How do you get a grip on the edge of a beta sheet? Its backbone offers hydrogen bonds to any strand that lines up correctly, but the side chains around it are a mixture of greasy and charged, and a binder has to accommodate both. That is the problem posed by our target, a leucine-rich repeat domain-containing protein from Treponema sp. All the structures and binding outcomes here are computed, not measured.

Here is the target: ISVLGNEELPVNHLEFIRCPKLEDLEEFPSKFPNLTYLKFDHCKNIKDYSPLAKLKNLEELHIFESAPIADFSFLREMEKLSSVRIFKTKVIASDTTILDEIPAKVELCLTD

And here is our starting minibinder, 80 residues long: EEEEEEVEAVVDPAGAGPGTTTSTQTLNEDDEEVEVTITLTYTEEGISLEFLHSSKARIRMFFPKNSLKKPVRVPKARLN

In silico complex, binder last:
């Protein structure tokens, strides 16, 4: 993937807003290993959130009006996660029991 | 054949003191002008970088104080 080049960046805060070409997150752990805050807003074409499991330092994950969430299992591996906010984003995951089992505060505001 | 697709920011930890700089780079794609605005804000806590594309796509990131040992070049992602 060529998102923000091929070099590791020591950013701790990263936001993508209205980025329809953002689809593949596989390189995020190698490119942004120090992230503590990650937000997707109107990123409608993300294929799979599971690569985020390897972001070992992530504390806050915000997903606003973005691609549907098919599986929450990646949250189990994110040991520093303290806050998850999912707003106006379709949840198609069949198992949501993880959200009650992780220590993070989970806020869901899906749709009216 | 050759395309000028790369817009990049240079984030230099030894750069200017506190303050904000904004620059705009213009590309021609299919007879349309496409603008990418790059905003760098230097603070005591670190360096904020924003790419804003004329389509309204935006990427924001923050480099904490002392996180960079040398200047880094950050190419803007291809958003269209």

The binder's fifth strand lies along the target's edge, with R58, R60 and F62 making backbone hydrogen bonds to target I17, E15, H13 and N12. Its sixth strand rests against target L4, G5 and L9, and its tail reaches target C19 and K21. Each step edits the best binder so far, which I'll call the template.

We begin with M61A, A77K and R78K together. According to the prediction, they make the binder far worse at holding the target. M61, on the pairing strand, touches target L4 and V11, whereas alanine reaches only V11. In the tail, K77 gives up alanine's contact with target V3, and position 78 stays peripheral. Lost nonpolar packing is a plausible cause, though we can't blame any one edit. We keep the starting design.

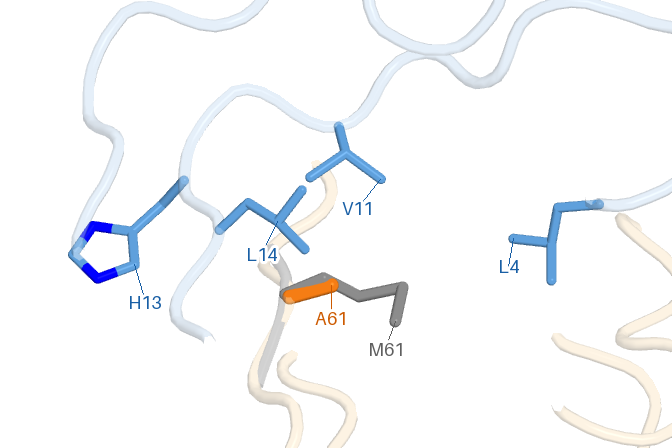
Binder edit M61A beside target L4, V11, H13 and L14, with the old side chain gray, the new one orange and target residues blue. Each close-up shows one of several predicted models, with close polar atoms joined by dashes; a bond that most other predictions lack is treated as absent in the text.

Introduce M61L and what you get is an improvement in predicted binding. Leucine touches the same target residues as methionine, L4 and V11, so the contacts alone don't explain the gain. Perhaps its branched, less flexible side chain fills this hydrophobic spot at a smaller cost in freedom of motion. This becomes the template.

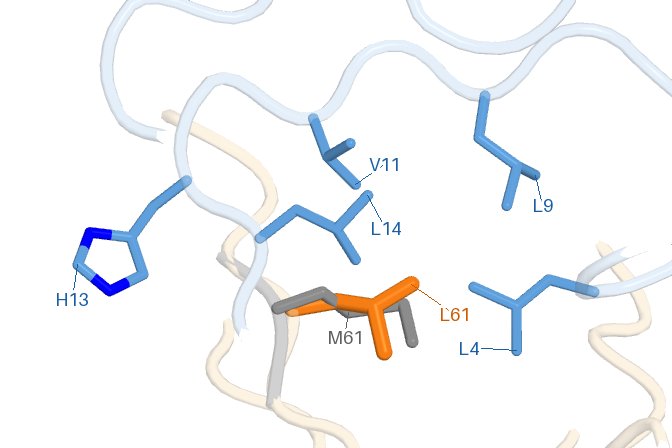
M61L among target L4, L9, V11, H13 and L14.

What P75K does, basically, is reduce predicted binding. Proline, in the sixth strand, sits against target L4 and G5, while lysine only skims the stretch from V3 to N6. In this template, a compact ring apparently suits that loop better than a long, charged chain. The template stands.

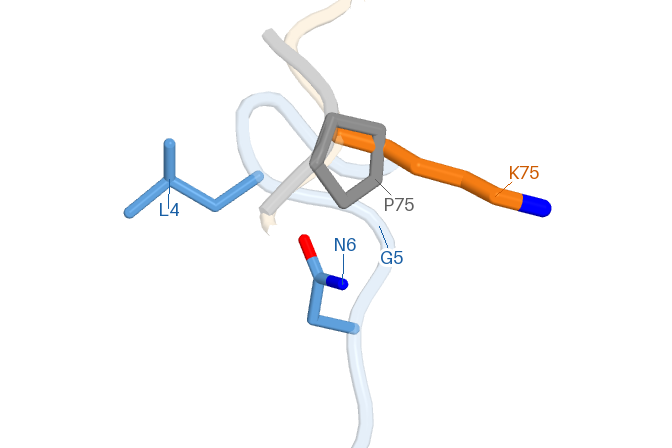
P75K beside target L4, G5 and N6.

If we made L68M, P75M and A77V together, the model says binding would probably be compromised. M68 keeps leucine's contact with target P10, and position 77 only grazes the target before and after. But M75 loses proline's fit against target L4 and G5, and binder L61 comes off L4 too. Extra hydrophobic bulk seems no substitute for fit, and we keep none of these.

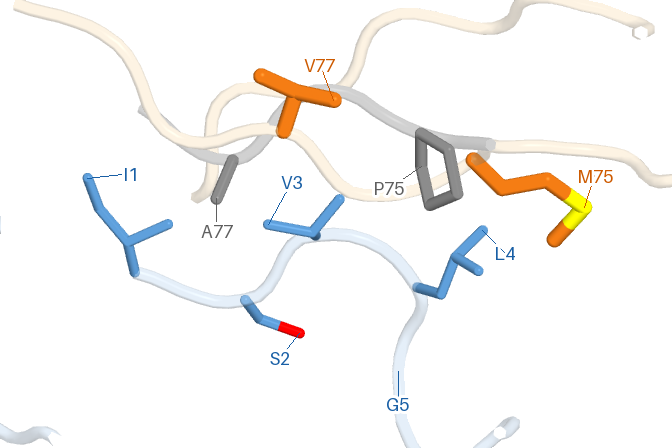
P75M and A77V along target residues I1 through G5.

Next come L61M, P75K and L79M, and the computed verdict is detrimental. M61 touches target V11 and L14 instead of L4 and V11, and K75 again only skims the loop. In the tail, L79 has been nestling against target F16 and C19, with a backbone hydrogen bond to K21; methionine loses all of that. Any of these changes could contribute, and the template is unchanged.

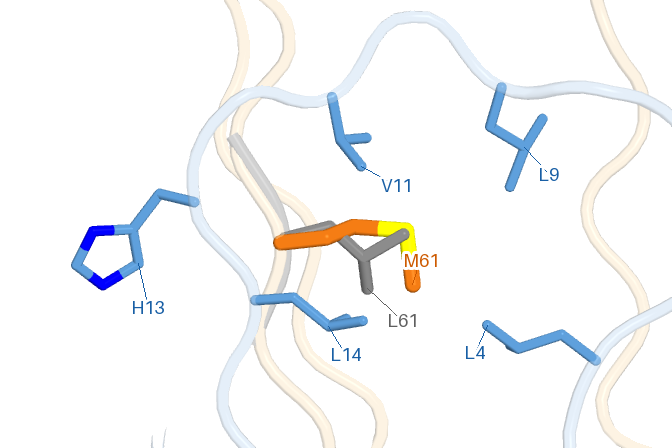
L61M with target L4, L9, V11, H13 and L14.

According to the prediction, F63I makes the binder far worse at holding the target. The phenylalanine, on the pairing strand, lies against target P10 and V11, which isoleucine hardly reaches. Binder I59 and V74 also lose target L4. Aromatic rings stack well on proline, and I would infer that this one helps seat the surrounding interface. F63 stays.

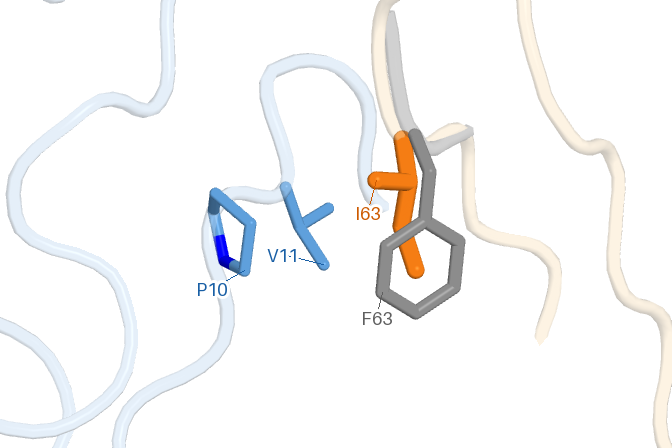
F63I next to target P10 and V11.

Introduce I59Y, R60M and L61M, all on the pairing strand, and you get a decline in modelled binding. Y59 keeps target F16 but loses L4, and M61 trades target L4 for L14. M60 preserves the backbone hydrogen bond to target E15 and adds contact with H13, but a neutral side chain can't make arginine's salt bridge to E15. We can't separate these effects, and we leave all three edits behind.

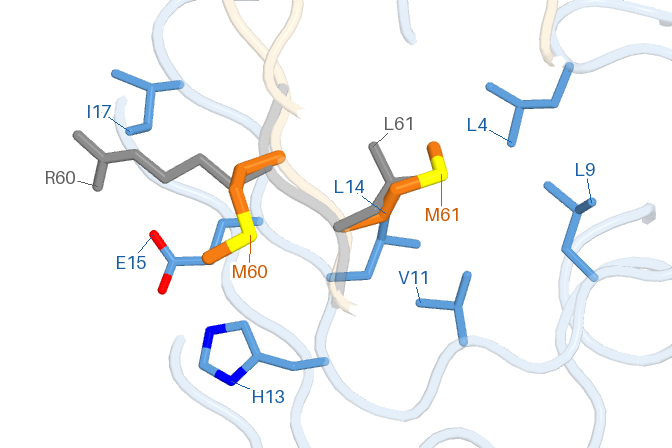
L61M and R60M with target residues including L4, V11, H13, L14 and E15.

What L79V does, basically, is leave predicted binding about as it was. Valine keeps the backbone bond to target K21 and the contact with C19, exchanging F16 for L22. A smaller branched hydrophobe seems to serve here, but with no clear gain the template keeps leucine.

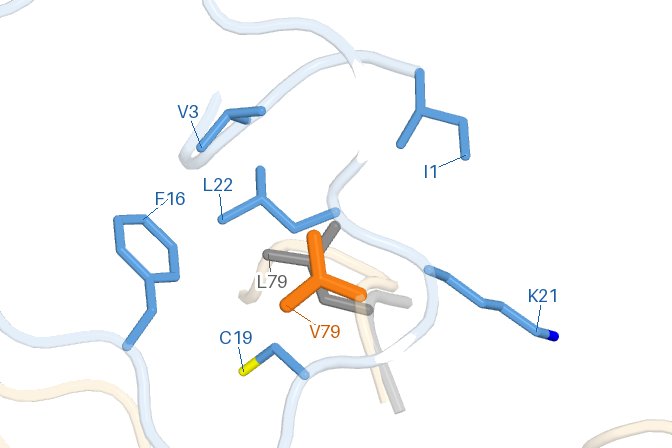
L79V near target F16, C19, K21 and L22.

If we made E6T, P75K and A77P together, binding would be expected to improve. Position 6, in a loop, has no lasting target contact either way. K75 gives up target L4 and G5 but now settles on V3, while P77 takes over L4, where alanine only brushed I1 and S2. Remember that P75K alone is unfavorable. The new proline may compensate for the old one, though no variant isolates it. All three edits enter the template.

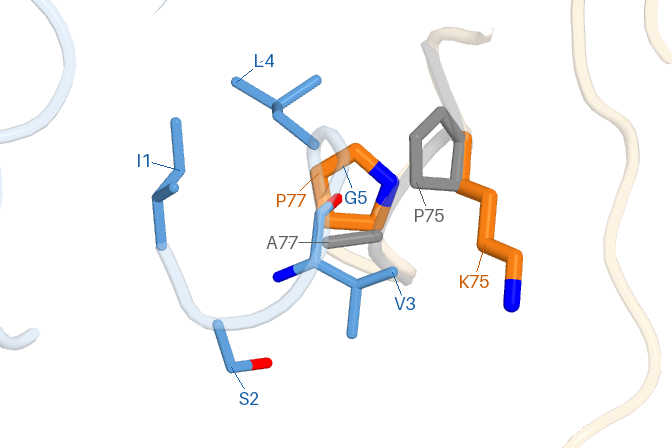
P75K and A77P along target residues I1 through G5.

Now take L79M by itself: the computed verdict is detrimental. In this template, leucine touches target F16, C19 and L22 and bonds through its backbone to K21. Methionine makes only glancing contacts, and that bond is gone. Since valine is tolerated in the earlier template, branched shape may matter beyond greasiness. We keep leucine.

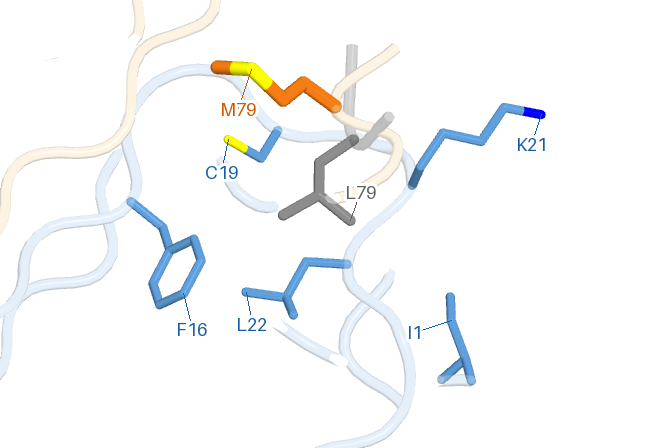
L79M near target F16, C19, K21 and L22.

According to the prediction, H53F, L61M and P77A make the binder far worse at holding the target. Position 53, in the fourth strand, has no steady contact with either side chain, and M61 touches target V11 and L14 just as leucine now does. A77, however, lets go of target L4, and binder L79 loses target F16. That fits a role for the proline, although the other edits may share the blame. The template stands.

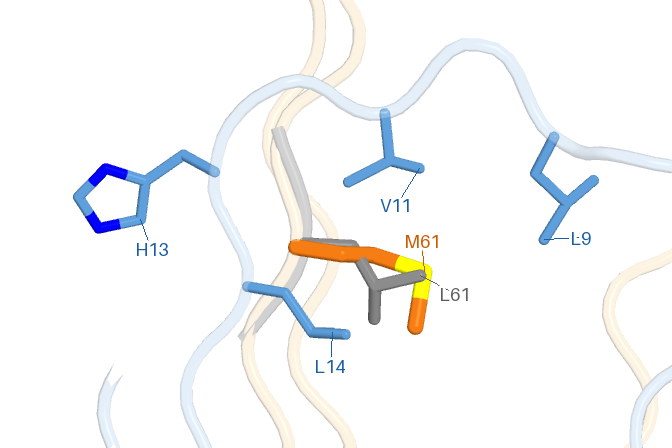
L61M with target L9, V11, H13 and L14.

Introduce K76T and what you get is a decline in predicted binding. This loop lysine has no stable target contact, and threonine merely grazes L4. But look at the neighbors: binder P77 loses target L4, and L79 loses target L22, even as I59 and the K75 backbone pick up L4. The edit may work indirectly, by shifting the tail. We keep K76.

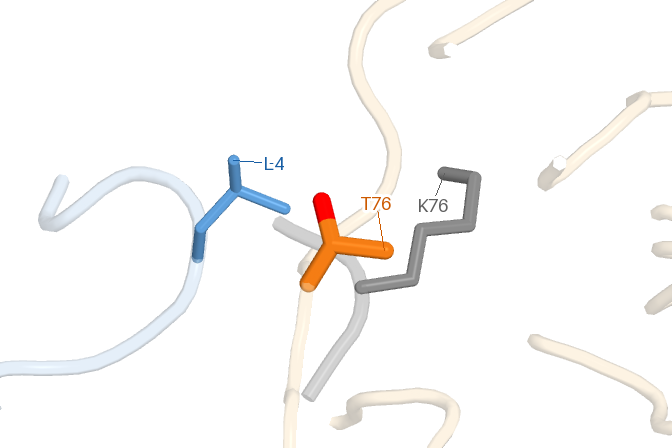
K76T beside target L4.

What N80T does, basically, is reduce modelled binding. At the binder's very end, threonine gains a contact with target P20, which asparagine only brushes. Next door, though, L79 comes away from target F16 and L22. It looks like a poor trade, and N80 stays.

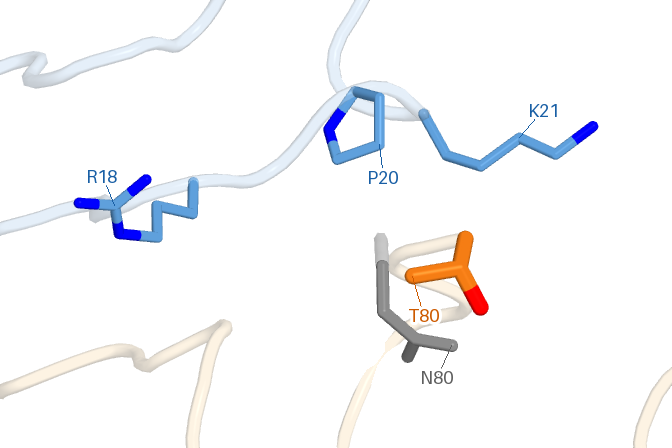
N80T with target R18, P20 and K21.

If we made K65L, predicted binding would be essentially untouched. Neither side chain at this loop position engages the target steadily, so the added hydrophobic surface presumably has nothing to bury itself against. We don't carry it forward.

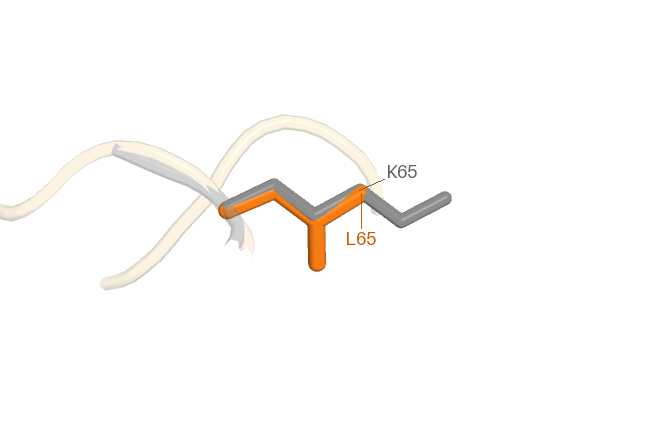
K65L, with no target residue close enough to draw.

For K56R, the computed verdict is inconsequential. Lysine, early in the pairing strand, skims target I17 and R18. Arginine lies against R18, but that also brings two positive charges together, so packing and repulsion may roughly cancel. The template keeps lysine.

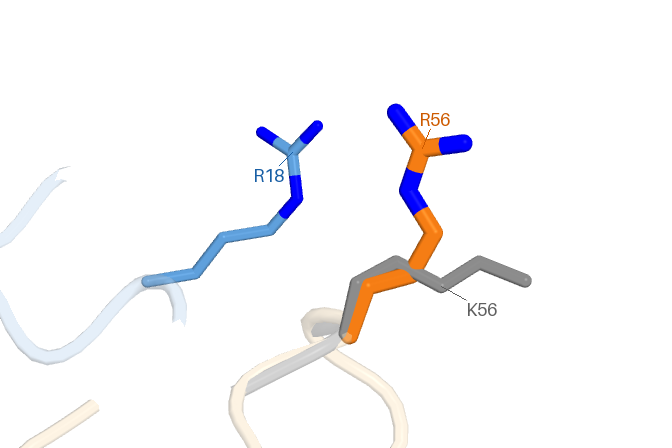
K56R beside target R18.

According to the prediction, K76F makes the binder worse at holding the target. Phenylalanine finds no steady partner, any more than lysine does. Yet binder P77 again loses target L4, and F62 loses its packing against target H13, despite new contacts for A57 and I59. Two quite different replacements now suggest that K76 helps position the loop, and we retain it.

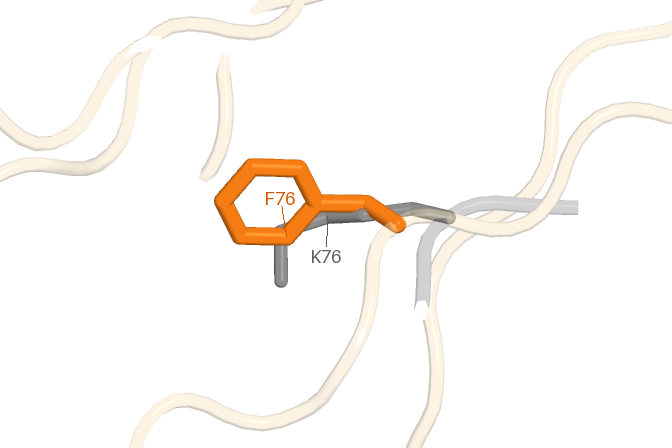
K76F, with no target residue within drawing range.

Introduce S67V and you get no real shift in predicted binding. Serine and valine both rest against target P10 from this binder loop, so a greasier side chain appears to add little. Serine stays.

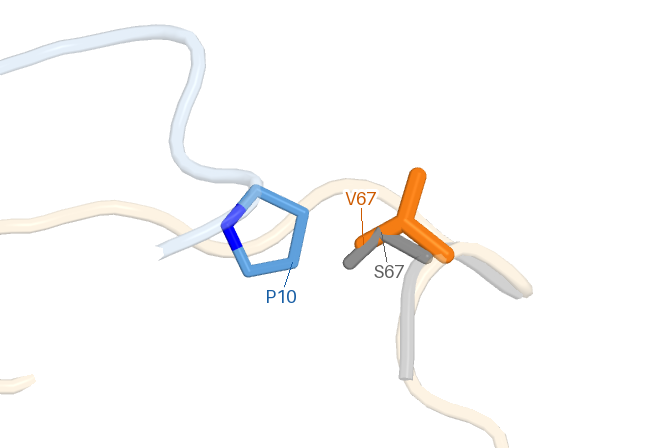
S67V next to target P10.

What K56H, R60Q and R73K do together, basically, is leave computed binding about where it was. Position 56 still only skims target I17 and R18, and position 73, in the sixth strand, stays out of steady contact. Q60 loses the salt bridge and packing with target E15 but keeps the backbone hydrogen bond, which suggests the charge pair is dispensable in this combination. The template is unchanged.

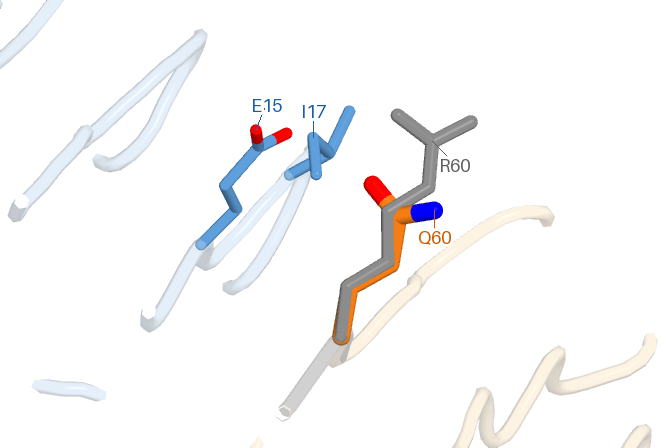
R60Q with target E15 and I17.

So the best design overall carries E6T, M61L, P75K and A77P. It is predicted to bind far better than the start, and its interface is modelled with confidence.

Here is its sequence: EEEEETVEAVVDPAGAGPGTTTSTQTLNEDDEEVEVTITLTYTEEGISLEFLHSSKARIRLFFPKNSLKKPVRVKKPRLN

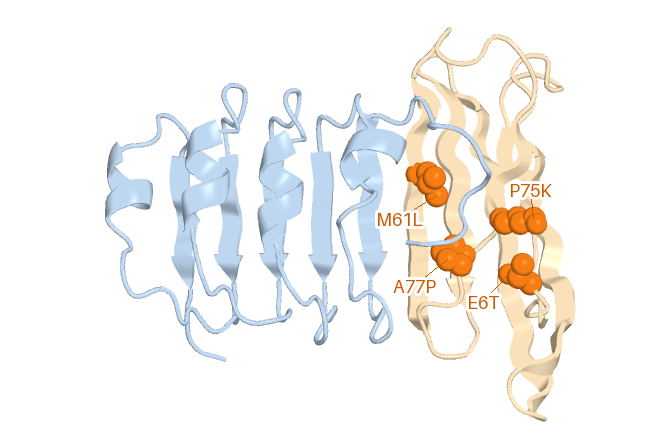
The whole final complex, with the target pale blue, the binder pale orange and side chains that differ from the start as orange spheres.

What, then, does this target want? The predictions favor a strand paired to its edge through the backbone of binder positions 58, 60 and 62, supported by well-fitted nonpolar side chains. That means an aromatic ring at 63 against target P10 and V11, and leucine at 61 against target V11 and L14. In the tail, they favor a branched hydrophobe at 79, leucine or valine, beside target C19, with its backbone bonded to K21. They also favor a proline against target L4, supplied in the best design by P77, with K75 on target V3 and K76 retained between them.

The predictions argue against isoleucine at 63, methionine at 61 or 79, and removing the proline at 75 with nothing to take its place. They are largely indifferent to the changes tried at 56, 65 and 67. And they counsel care at 76 and 80, where a residue that hardly meets the target may still determine how well its neighbor fits.